# Reading a minibinder interface on a DUF86 protein

The starting design is a 63-residue minibinder that lays two helices against a helical face of its target, a DUF86 domain-containing protein.

Target: MPNSNVIKSKLAAMSSYMEELMPFVEKYRRGEMPLDSSEVHIIERMFQLLADAAIDINTHIITRNRLESPDDYEGTFRVLGKSRIIPLGLGEQISSSVGLRNRMVHGYEKVQKKKMLDDISNGIGQYVEYMKYIIEYIEKQPPEN

Starting design: MSRAERRRRRRIARKALEEFRALVRLLENSTNPEQRREIQKAAPSILSRYFAAMVEEEEEEEE

Binder helix 1 rests along target residues G125 to E139. Helix 2 touches that stretch too and also covers target L11 to R29. Nothing here was made or tested, so all structures and binding effects are predictions. Substitutions are always in the binder, and each candidate is built from and compared with the running best.

## P44→K and S48→Y

Q: What do P44→K and S48→Y do?

A: Predicted affinity falls sharply. Originally, binder P44 lies against target M18 and E19, and binder S48 hydrogen-bonds to target S15 and E19. The candidate cannot be placed reliably, perhaps because larger side chains crowd this patch.

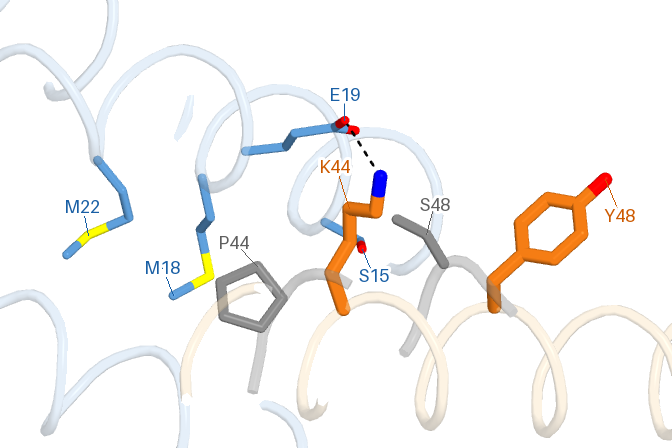
P44→K and S48→Y near target S15, M18, E19 and M22, with old side chains gray, new ones orange and target residues blue. Throughout, dashed lines are the polar contacts of just the one model drawn; only those that persist from model to model count as bonds in the text.

## F20→Y, P44→M and L47→I

Q: How do F20→Y, P44→M and L47→I fare?

A: They lower predicted affinity. Binder Y20 hydrogen-bonds to target V128's backbone but leaves target M131, which binder I47 still touches. Binder M44 trades target E19 for M22, and binder Q40 loses its hydrogen bond to target R29. No substitution can be blamed individually.

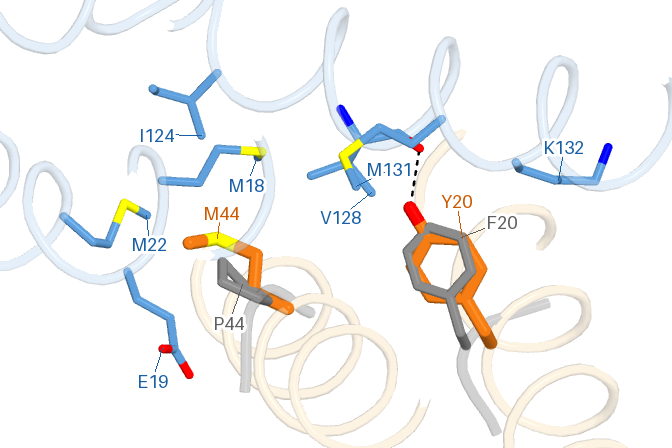
F20→Y and P44→M near target M18, M22, V128 and M131.

## Q40→I

Q: What follows from Q40→I?

A: Predicted affinity rises, making this the running best. Isoleucine gives up glutamine's hydrogen bond to target R29, keeps target I124 and G125, and reaches target M22. The added nonpolar packing probably outweighs the lost bond.

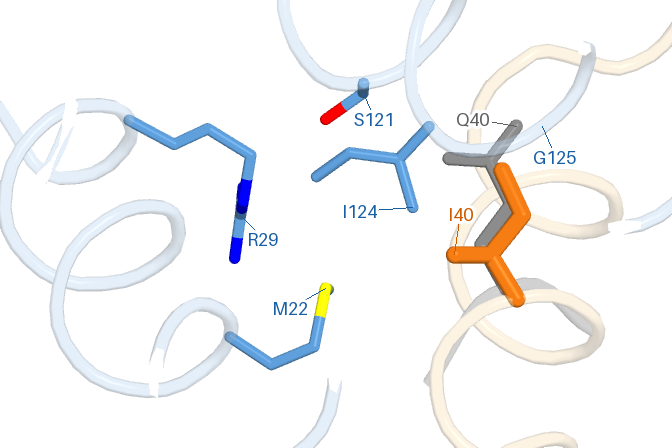
Q40→I among target M22, R29, I124 and G125.

## L17→V and V24→I

Q: What happens with L17→V and V24→I?

A: Predicted affinity drops steeply. The shorter binder V17 no longer reaches target I135, and binder I24 keeps target K132 but loses E129. Binder L27 also leaves the target, suggesting that helix 1 sits less snugly.

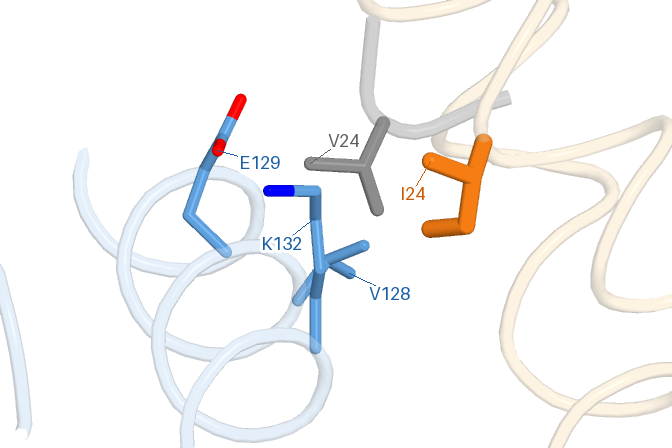
V24→I beside target V128, E129 and K132.

## L27→F, R37→H and I40→E

Q: How do L27→F, R37→H and I40→E combine?

A: They raise predicted affinity and all carry forward. Binder E40 loses target M22 but forms a salt bridge with target R29 and a hydrogen bond to target G125's backbone. Binder H37 sacrifices a salt bridge to target E26 while removing a positive charge beside R29. Binder F27 exchanges target V128 for E129. Better charge matching is a plausible reason, though no substitution is isolated.

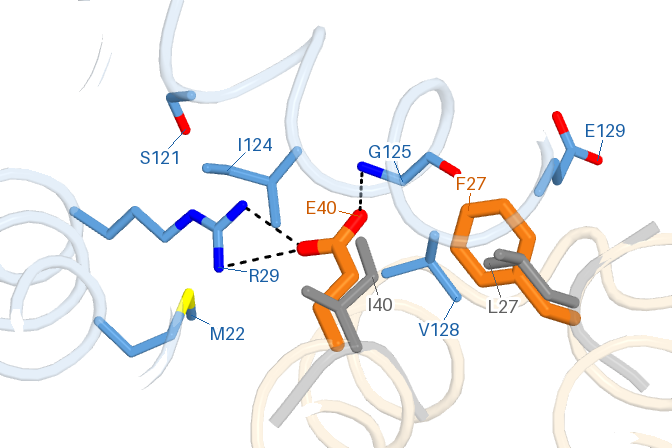
I40→E and L27→F near target R29, G125 and E129.

## F51→W and E62→A

Q: What comes of F51→W and E62→A?

A: Predicted affinity holds about level, and the running best stays. Tryptophan covers target K8, L11, A12 and I135 as phenylalanine does. Binder E62 only grazes target N5, so alanine probably forfeits little.

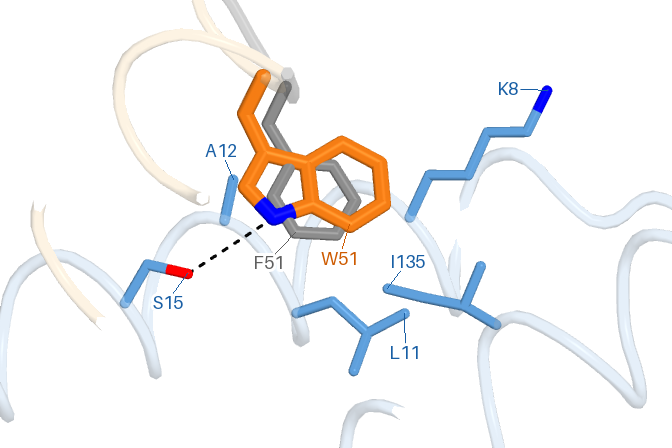
F51→W beside target K8, L11, A12 and I135.

## L17→E and S45→T

Q: Where do L17→E and S45→T lead?

A: To a large fall in predicted affinity. Binder T45 gains a hydrogen bond to target E19, but binder E17 loses leucine's contact with target I135. A charged side chain likely suits that nonpolar neighbor poorly.

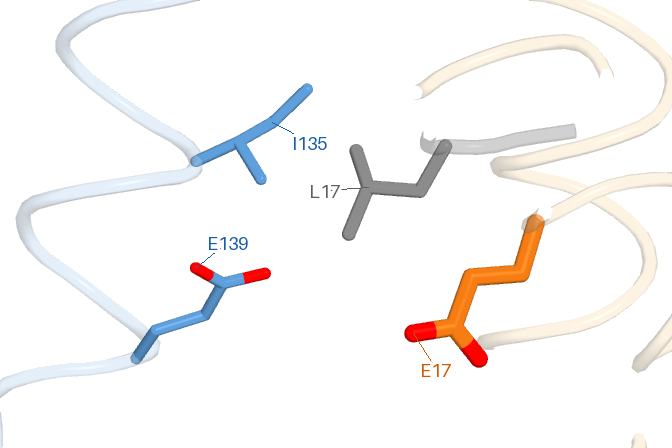
L17→E near target I135 and E139.

## E28→D and P44→R

Q: What is the effect of E28→D and P44→R?

A: Predicted affinity plunges, and no dependable binding arrangement emerges. Aspartate may be too short to keep glutamate's bonds to target K132 and Y133, and arginine may not fit where proline meets target M18 and E19.

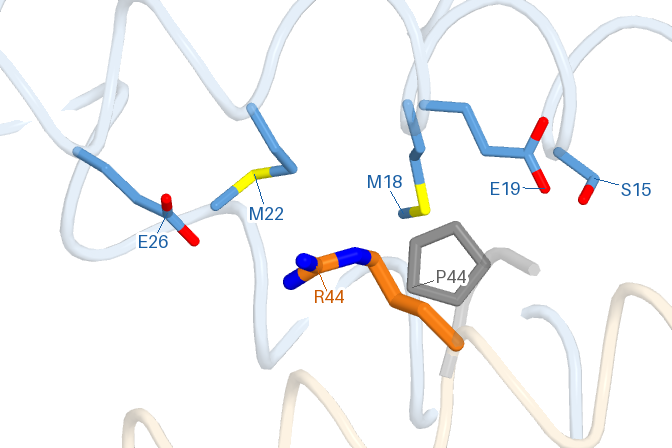
P44→R near target M18, E19 and M22.

## R21→L and K41→R

Q: How does a candidate with R21→L and K41→R compare?

A: Its predicted affinity rises, and it becomes the running best. Binder L21 rests against target K132, replacing a salt bridge to target E139. Binder R41 keeps lysine's contact with target E26 and adds a salt bridge to it. Either substitution could account for the gain.

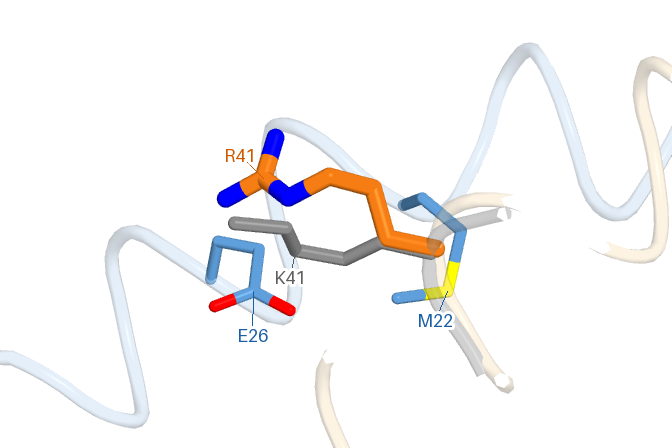
K41→R beside target M22 and E26.

## H37→W

Q: What does H37→W change?

A: Predicted affinity hardly moves, so histidine stays. Both rings lean on target R29, and the larger one finds no new partner.

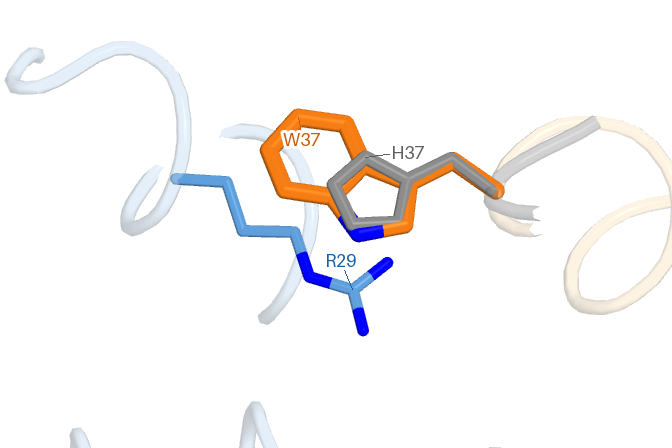
H37→W beside target R29.

## S45→K and S48→A

Q: What results from S45→K and S48→A?

A: Predicted affinity is about unchanged, and neither is kept. Binder K45 touches target E19 as serine does. Binder A48 cannot make serine's hydrogen bonds to target S15 and E19, suggesting that they contribute little or that lysine compensates.

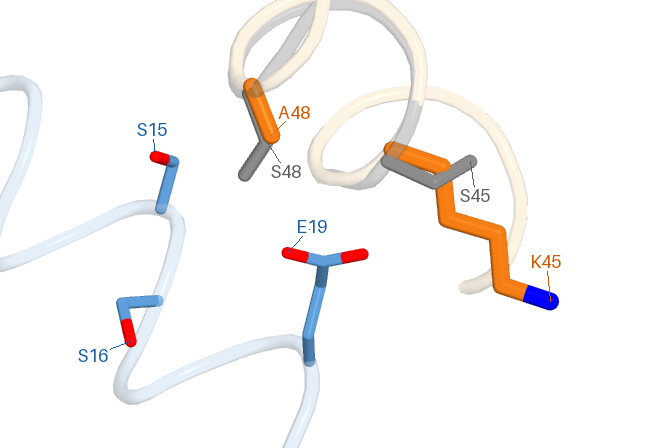
S48→A and S45→K near target S15, S16 and E19.

## L21→M, R41→Y and F51→Y

Q: How do L21→M, R41→Y and F51→Y perform?

A: With predicted affinity roughly steady, the running best stands. Binder Y41 loses the salt bridge to target E26 but adds packing against target M22 and P23. Binder M21 extends to target I135 and E136, while binder Y51 keeps phenylalanine's contacts. Broader packing may offset the lost bridge.

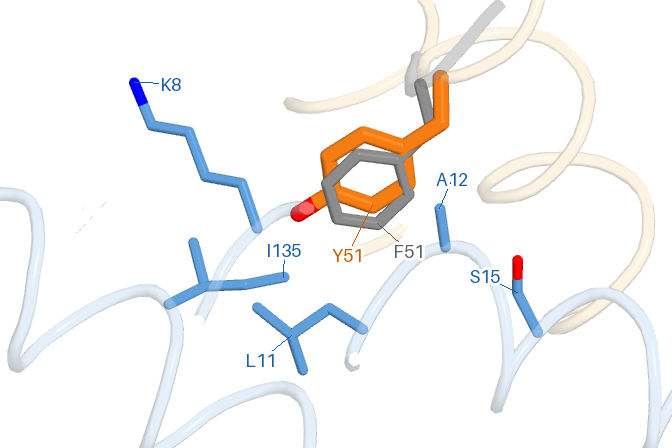
F51→Y beside target K8, L11 and A12.

## E40→D

Q: What does E40→D do?

A: Predicted affinity falls heavily. Aspartate retains the bonds to target R29 and G125, so the local contacts do not readily explain it. The shorter side chain may shift the binder, whose V24 loses target V128 and whose S45 loses target E19.

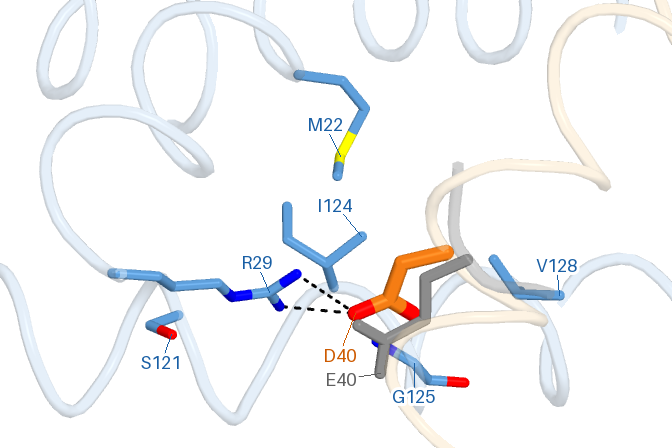
E40→D among target M22, R29, I124 and G125.

## F27→H, A43→G and F51→G

Q: What follows from F27→H, A43→G and F51→G?

A: A fall in predicted affinity. Binder H27 adds a hydrogen bond to target E129, but neither glycine holds a contact. Losing the ring against target K8, L11 and A12 is a likely cost, and glycine may also loosen helix 2.

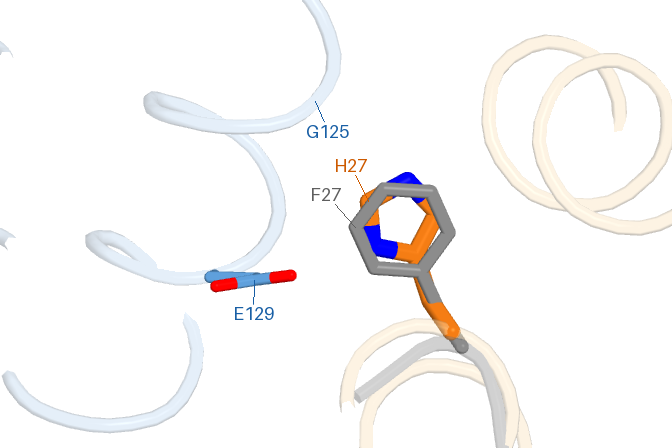
F27→H beside target G125 and E129.

## R41→P

Q: How does R41→P fare?

A: It sharply lowers predicted affinity. Proline touches target M22 and E26 but cannot form arginine's salt bridge. Since the tyrosine candidate tolerates that loss, distortion of helix 2 by proline seems the likelier cause.

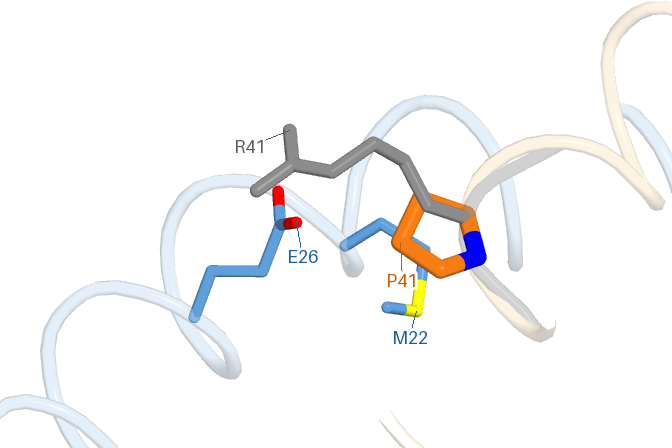
R41→P beside target M22 and E26.

## F27→S, P44→H and S48→T

Q: What happens with F27→S, P44→H and S48→T?

A: Predicted affinity falls far, and the binder's placement is uncertain. Serine removes the ring that covers target G125 and E129, while histidine and threonine may crowd target S15, M18 and E19.

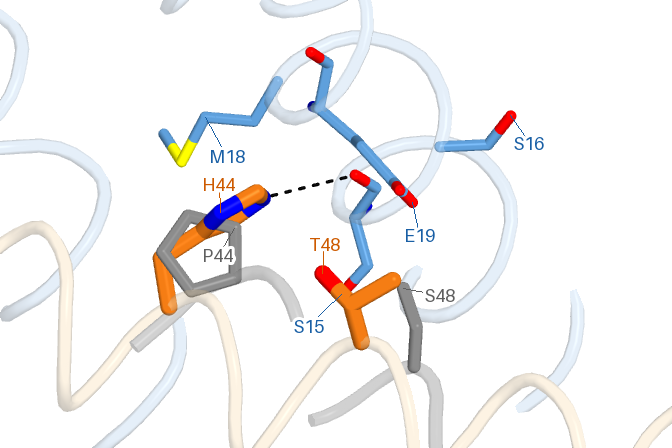
P44→H and S48→T near target S15, S16, M18 and E19.

## What this target wants

The overall best carries R21→L, L27→F, R37→H, Q40→E and K41→R, with predicted affinity far above the starting design's.

Final design: MSRAERRRRRRIARKALEEFLALVRLFENSTNPEQRHEIERAAPSILSRYFAAMVEEEEEEEE

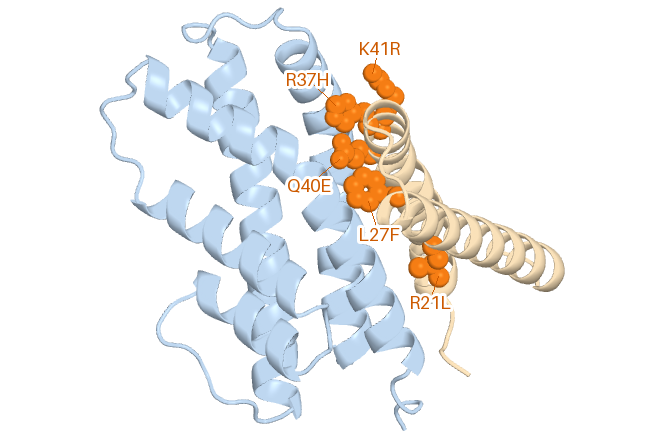
The final complex, with the target pale blue, the binder pale orange and side chains that differ from the start as orange spheres.

The predictions favor nonpolar binder residues at 17, 20, 21, 24, 27 and 47 along target G125 to I135, flanked by binder E28 bonding to target K132 and Y133. They also favor an aromatic ring at binder 51, over target K8, L11 and A12.

Near target R29 and E26, the preferred binder combination is glutamate at 40, arginine at 41 and a ring at 37. Binder positions 45 and 48 appear to allow some variation.

The predictions argue against aspartate at binder 40 and proline at 41. On less direct evidence from combined substitutions, they also discourage replacing binder L17, enlarging binder P44 and putting glycines in helix 2.